# Interface edits in a minibinder against the At4g03230 lectin domain

The target is the bulb-type lectin domain of the *Arabidopsis thaliana* G-type lectin S-receptor-like serine/threonine-protein kinase At4g03230.

Target sequence: FVAVQDSKTLFKGSTLINDSHGETLVSAGQRFELGFFTPNGSSDERRYLGIWFYNLHPLTVVWVANRESPVLDRSCIFTISKDGNLEVIDSKGRVYWDTGVKPSSVSAERMVKLMDNGNLVLISDGNEANVVWQS

Starting binder sequence: SRERLRELRRKARELRREFREAVREALAAGGGEDAELRFLEAAARIVQSKFSVEEWLELLLGGYNIFRFMRRAYEEELPELQ

Structure prediction before any mutation:
Amino acid sequence: FVAVQDSKTLFKGSTLINDSHGETLVSAGQRFELGFFTPNGSSDERRYLGIWFYNLHPLTVVWVANRESPVLDRSCIFTISKDGNLEVIDSKGRVYWDTGVKPSSVSAERMVKLMDNGNLVLISDGNEANVVWQS
Amino acid sequence: SRERLRELRRKARELRREFREAVREALAAGGGEDAELRFLEAAARIVQSKFSVEEWLELLLGGYNIFRFMRRAYEEELPELQ
């Protein structure tokens, strides 16, 4: 069971979502949710990190991170890497998806926020105007 | 298949008109954050009504970014309904 929060302040290397624990992030106004899912009607166990409308059924996904690299188990996490990129990565270090932005400086702080309009943003230096990547 | 994805993308372009209508209806019932919530709920139901879960996911996995499309529709209608 995972507590829902508006956004998370992150340090490099922090785990945001652990698929094996069923964790998610919900936007502040409870409009969108970010997490791992398996497509309905799929006969395989493919896992994708995606954003969907909060508490709306059937699951209505609006964005997928690792669309080209499905995960075949529940071992992945969504995290901010040591170089300040968002990643979907397994316990053995295989990267299924990343944001691919320029690495942050050692002292720079980056954080992720899931907005109430469904946009996922990577923010630098604690300033929401300093968007370095968005979905 | 590539032909199916092209057909789904054509169908998805029709969403712009339907989303614009949904924005107008949401704003007519009152402004502010409640209007945006009403629009987002209506947009979700439009997607559900026009696409099967499988069709919709195939479109997303092909790289379609519905957020930019929804955001554009909402922004285009705000000045018109003032």

All structures and outcomes here are computed predictions rather than measurements, and real binding may differ.

## Helix 2 and its neighbours

With Gln48 to Ser, Glu54 to Asn and Leu60 to Met in the starting binder, predicted binding goes down. Ser48 loses the hydrogen bond to target Thr60, probably for lack of reach, while Met60 still meets target Val61 and Val62 and position 54 remains peripheral. The lost bond is a plausible cause, though it is not isolated.

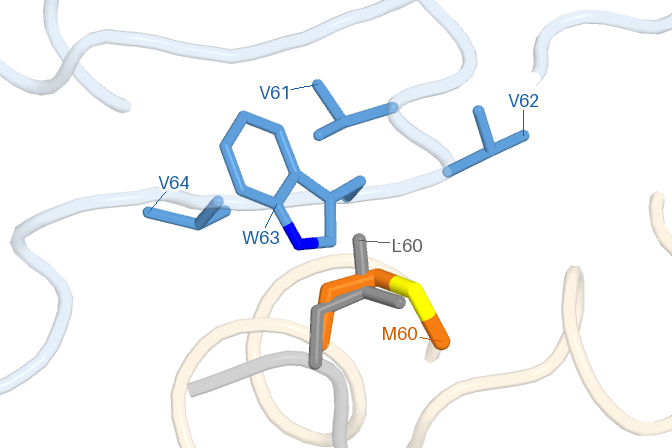
Leu60 to Met near target Val61 and Val62, with the old side chain gray, the new one orange and target residues blue. Only one of the repeated predictions is pictured each time, with dashes for its possible hydrogen bonds; the discussion ignores those that don't recur across predictions.

The modelled outcome of Leu40 to Trp and Gln48 to Leu is a loss of binding, so the starting design remains the incumbent. Trp40 keeps target Phe32 and exchanges Arg31 for Phe53. Binder Leu48 touches target Pro58 but has no amide to bond with Thr60.

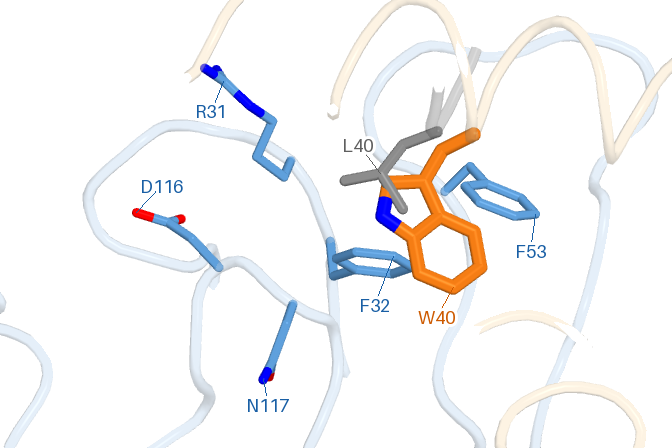
Leu40 to Trp near target Arg31, Phe32 and Phe53.

Carrying Leu37 to Lys, the binder is predicted to bind slightly better than the incumbent, and the edit is kept. Leucine rests against target Arg31, whereas lysine only grazes it, so the contacts do not explain the gain.

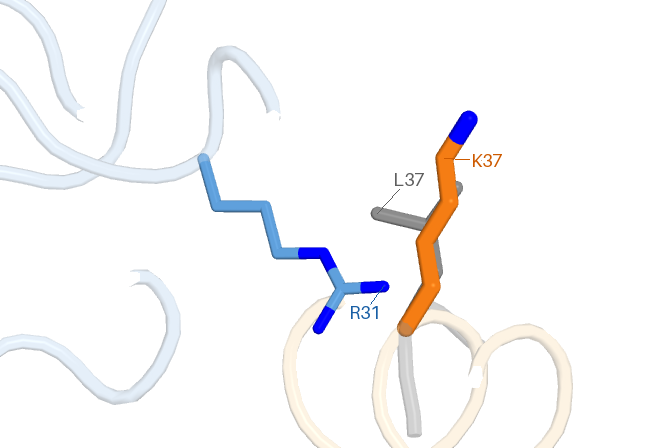
Leu37 to Lys beside target Arg31.

## The target's Val62 strand and nearby loops

Given Val53 to Gln and Phe67 to Gln, predicted binding rises, and both edits are carried forward. Gln53 retains target Pro58 and adds a hydrogen bond to Asn40. Binder Gln67 preserves the ring's contacts with target Val62 and Gly118, pairs backbone to backbone with Val62, and hydrogen-bonds to Asn119, Ser135 and the Gly118 backbone. Amides seem to suit these polar margins, although their separate contributions are unknown.

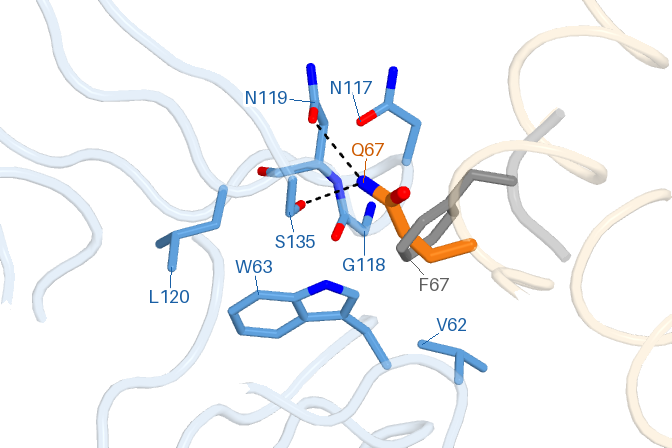
Phe67 to Gln among target Val62, Gly118, Asn119 and Ser135.

If Trp56 to Leu, Leu57 to Glu and Arg71 to Met are made, expected binding goes up, and this variant becomes the incumbent. Leu56 replaces a hydrogen bond to the target's Val61 backbone with packing against Thr60 and Val61. Binder Glu57 keeps target Pro39, adds Phe37 and bonds to the Asn40 backbone, while Met71 stays against target Asn119. Together these changes appear to outweigh the hydrogen bonds that binder Gln67 loses to target Gly118 and Asn119.

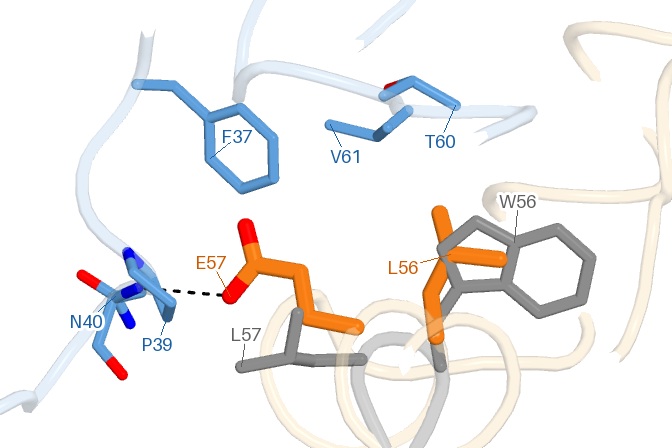
Leu57 to Glu and Trp56 to Leu near target Phe37, Pro39, Asn40, Thr60 and Val61.

The computed outcome of Ala44 to Val, Leu56 to Asp and Met70 to Trp is a large loss of binding. Val44 adds target Leu56 to its Phe53 contact, but Asp56 leaves target Thr60 and Val61 for Asn40, and Trp70 loses methionine's hold on target Phe32, Phe53 and Val62. The binder shifts and its Gln48 loses hydrogen bonds, possibly because charge and bulk disrupt a close nonpolar fit.

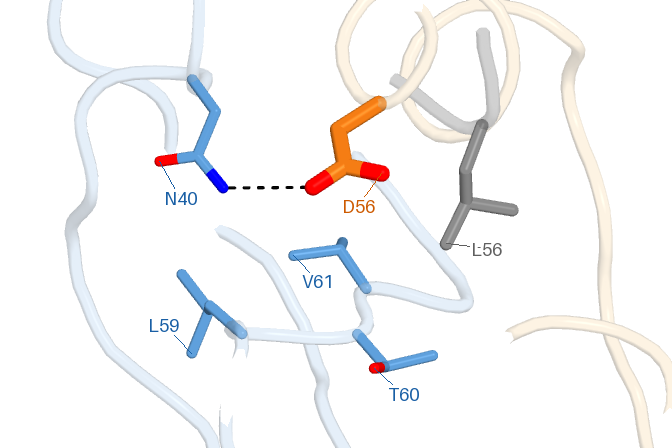
Leu56 to Asp near target Asn40, Thr60 and Val61.

Carrying Ala44 to Val, Leu60 to Asn and Leu61 to Pro, the binder is expected to bind far worse than the incumbent. The pose moves: Asn60 meets target Trp63 instead of Val61, Val62 and Val64, and Pro61 keeps only target Arg67, without the backbone hydrogen bond. Asparagine offers little nonpolar surface, and proline may distort helix 3. Val44, again reaching target Leu56, occurs in both shifted variants and may also contribute.

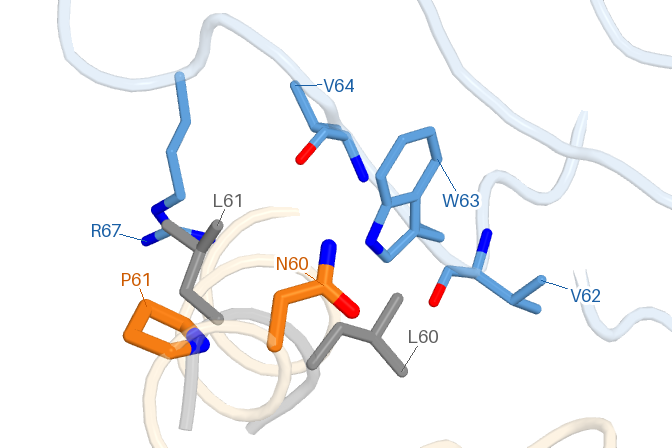
Leu60 to Asn and Leu61 to Pro near target Trp63, Val64 and Arg67, with the old binder laid onto the new pose.

Given Leu40 to Arg, Leu56 to Arg and Gln67 to Tyr, predicted binding drops sharply. The binder cannot be placed reliably, so its new contacts are unknown. Charges replacing the leucines against target Phe32, Thr60 and Val61 may be responsible, as may a bulky ring beside target Val62.

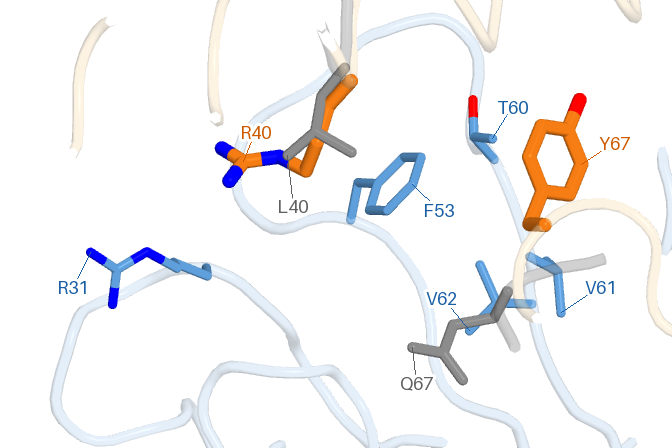
Gln67 to Tyr and Leu40 to Arg, with target Arg31, Phe53 and Val62 drawn and the old binder superimposed on the new pose.

With Leu60 to Trp and Met70 to Tyr, modelled binding goes down. Trp60 reaches target Phe37, Pro39, Tyr48 and Arg67 but abandons Val61 and Val62. Binder Tyr70 trades target Phe53 for a hydrogen bond to the Asn117 backbone. Wider reach apparently fails to compensate for the original packing.

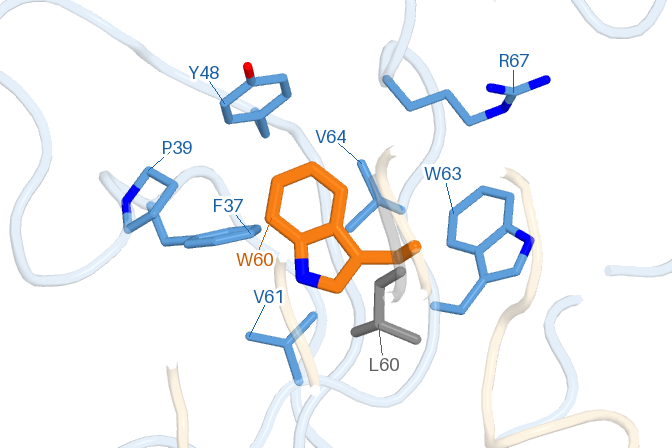
Leu60 to Trp among target Phe37, Pro39, Tyr48, Val64 and Arg67.

The predicted outcome of Glu54 to Tyr and Arg68 to His is essentially unchanged binding, and neither edit is kept. Tyr54 only brushes target Asn40, against which glutamate rested. His68 preserves arginine's hydrogen bond to the backbone of target Ser135, which may explain the tolerance.

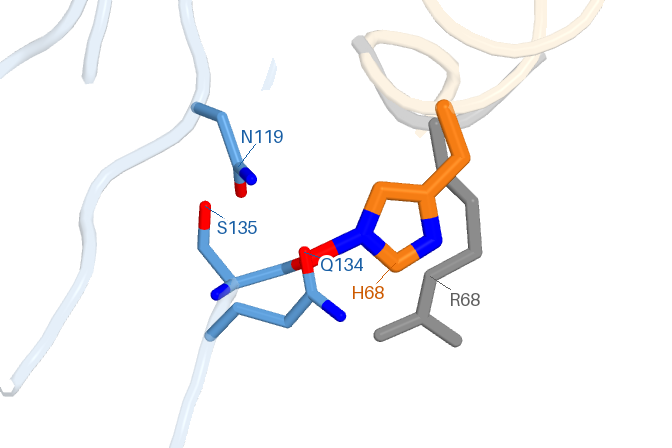
Arg68 to His near target Asn119, Gln134 and Ser135.

Carrying Leu61 to Glu, Gly63 to Lys and Met71 to Leu, the binder is modelled to bind far worse than the incumbent. Glu61 gains a salt bridge to target Arg46 and a hydrogen bond to Tyr48, but gives up leucine's packing against Tyr48, Val64 and Arg67 and its backbone bond to Arg67. Binder Lys63, like glycine, hardly meets the target, and Leu71 adds target Asn117. Lost nonpolar contact at position 61 is a likely cause, although replacing glycine could also strain the binder's loop.

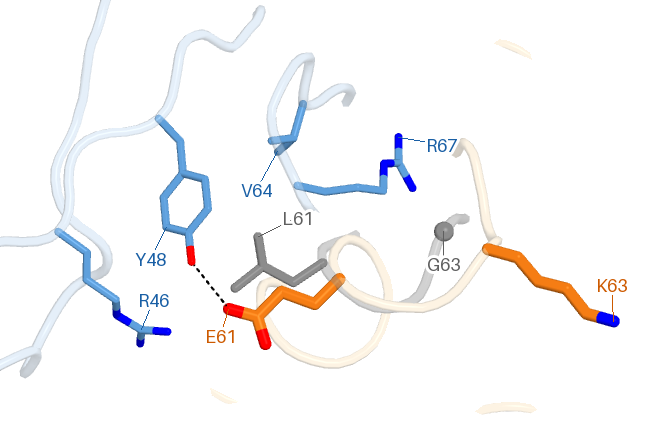
Leu61 to Glu and Gly63 to Lys near target Arg46, Tyr48, Val64 and Arg67.

## Around target Phe53, Thr60 and Val62

Given Gln48 to Thr, Glu54 to His and Ile66 to Tyr, expected binding drops slightly. Thr48 touches target Thr60 but lacks glutamine's hydrogen bonds to it and to the His57 and Pro58 backbones. Binder Tyr66 exchanges backbone pairing with target Val62 for a bond to the Val61 backbone, and His54 scarcely reaches target Asn40.

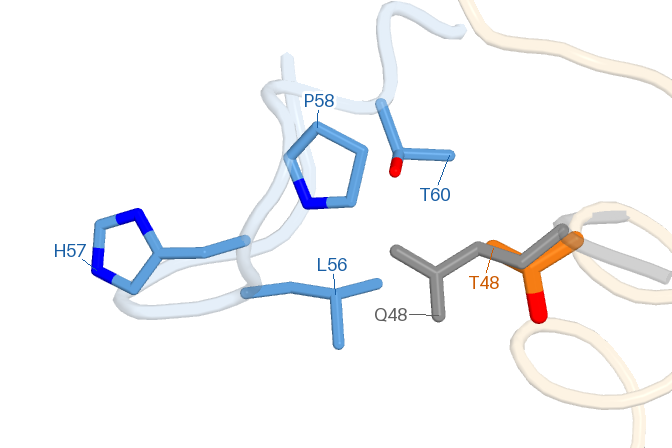
Gln48 to Thr beside target Leu56, His57, Pro58 and Thr60.

If Val47 to Ile, Ile66 to Met and Ala73 to Val are made, predicted binding goes up slightly, giving a new incumbent. Ile47 moves from target Thr60 to Phe53, Met66 preserves both packing and backbone pairing with target Val62, and Val73, like alanine, makes no lasting contact. Isoleucine may suit the aromatic surface, but binder Met70 also loses target Phe32 and Val62, leaving the source of the gain uncertain.

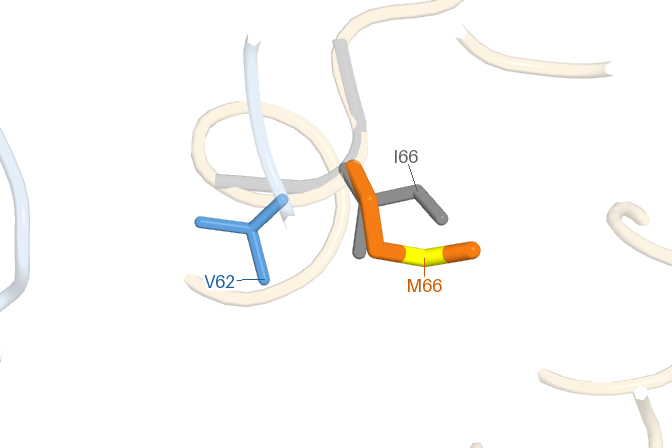
Ile66 to Met beside target Val62.

## Helix 3 and the preceding loop

The computed outcome of Leu-replacing Glu57 to Gln is no appreciable change in binding, so glutamate stays. Both side chains lie against target Phe37 and Pro39 and bond to the Asn40 backbone, suggesting that the charge is dispensable.

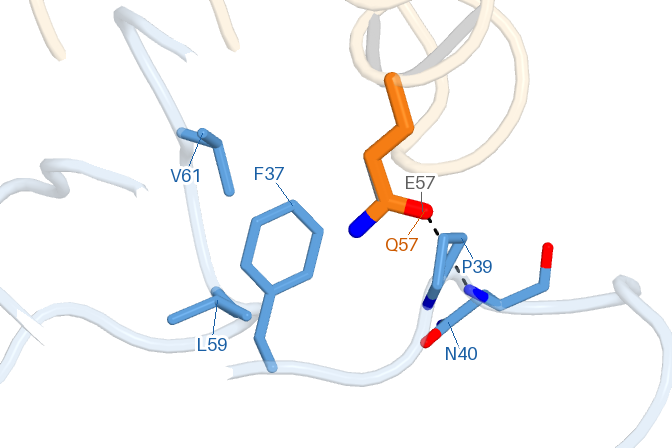
Glu57 to Gln near target Phe37, Pro39 and Asn40.

Carrying Glu54 to Asn, the binder is predicted to bind like the incumbent, which is retained. Asn54 keeps the contact with target Asn40 and adds a hydrogen bond without evident benefit. This suggests that the first variant's loss came from its other edits, although the background differs.

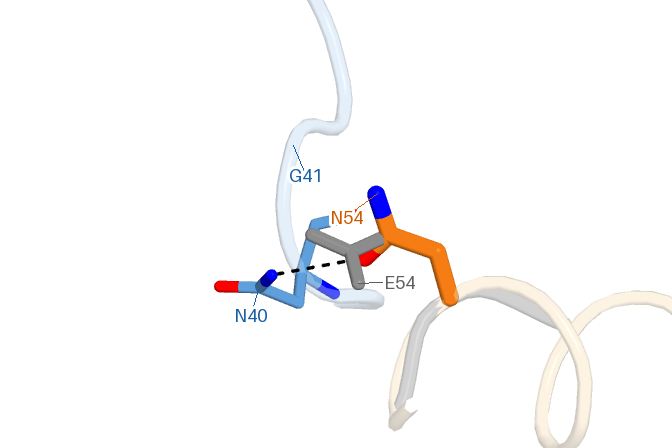
Glu54 to Asn beside target Asn40 and Gly41.

Given Leu60 to Val, modelled binding stays level, and leucine remains. Valine covers the same target stretch, Val61 through Val64, so a smaller aliphatic side chain appears sufficient.

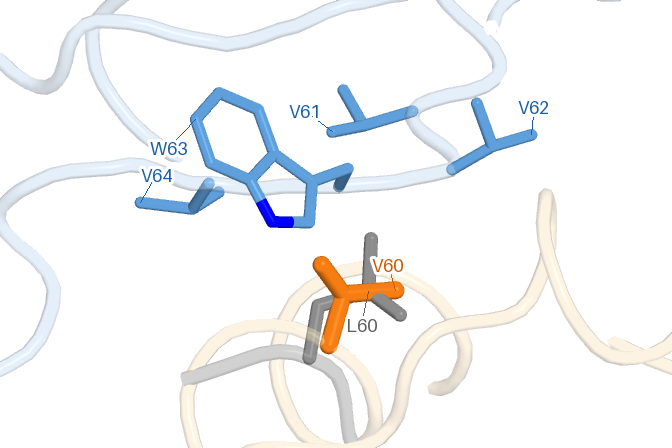
Leu60 to Val against target Val61, Val62, Trp63 and Val64.

With Phe51 to Met, expected binding stays about the same, and the edit is not adopted. Neither side chain makes sustained contact with the target from this loop position.

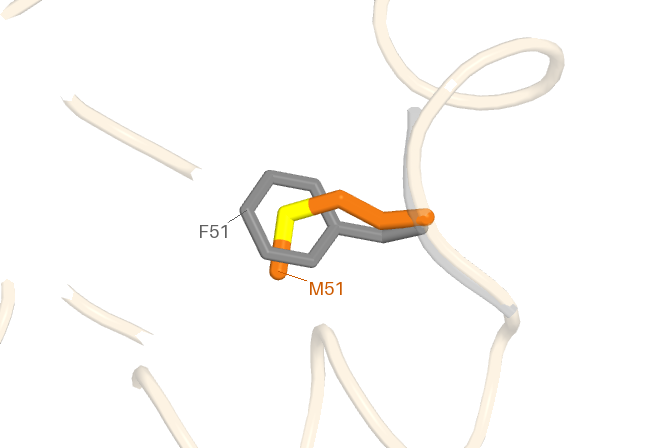
Phe51 to Met, with no target residue close enough to draw.

## The interface as a whole

The best design combines Leu37 to Lys, Val47 to Ile, Val53 to Gln, Trp56 to Leu, Leu57 to Glu, Ile66 to Met, Phe67 to Gln, Arg71 to Met and Ala73 to Val. Its interface is confidently modelled, and it is predicted to bind far better than the starting design.

Final binder sequence: SRERLRELRRKARELRREFREAVREALAAGGGEDAEKRFLEAAARIIQSKFSQEELEELLLGGYNMQRFMMRVYEEELPELQ

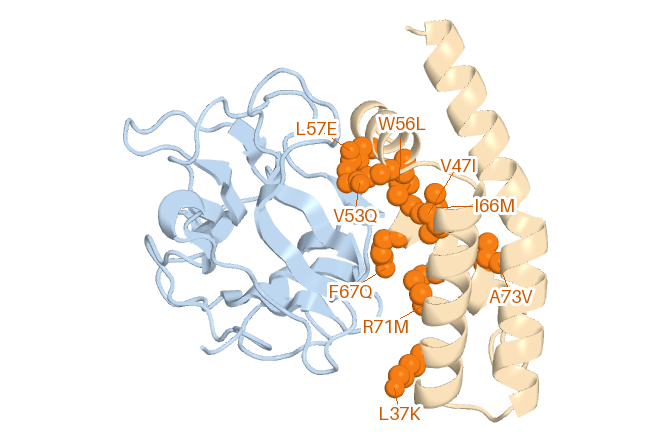
The final complex, with the target pale blue, the binder pale orange and side chains that differ from the start as orange spheres.

The predictions favor a nonpolar centre of moderately sized side chains. Binder Leu60, for which valine also serves, and Leu61 cover the target's Val61 to Val64 stretch and Tyr48, with binder Leu56 beside target Thr60. Binder Leu40, Ala44, Ile47 and Met70 cover target Phe32 and Phe53.

Around this centre they favor long polar side chains: Gln48 for the target's His57 to Thr60 loop, Glu or Gln at 57 for the target's Asn40 backbone, and Gln67 near target Asn117 to Asn119. Binder positions 66 and 67 also pair through their backbones with target Val62, while 51, 54 and 68 appear more permissive.

The predictions disfavor variants that shorten Gln48 or remove its amide, put charge at 40, 56 or 61, place large aromatics at 40, 60 or 70, or introduce Asn60 with Pro61. Because these edits occur only in combinations, each individual caution remains an inference.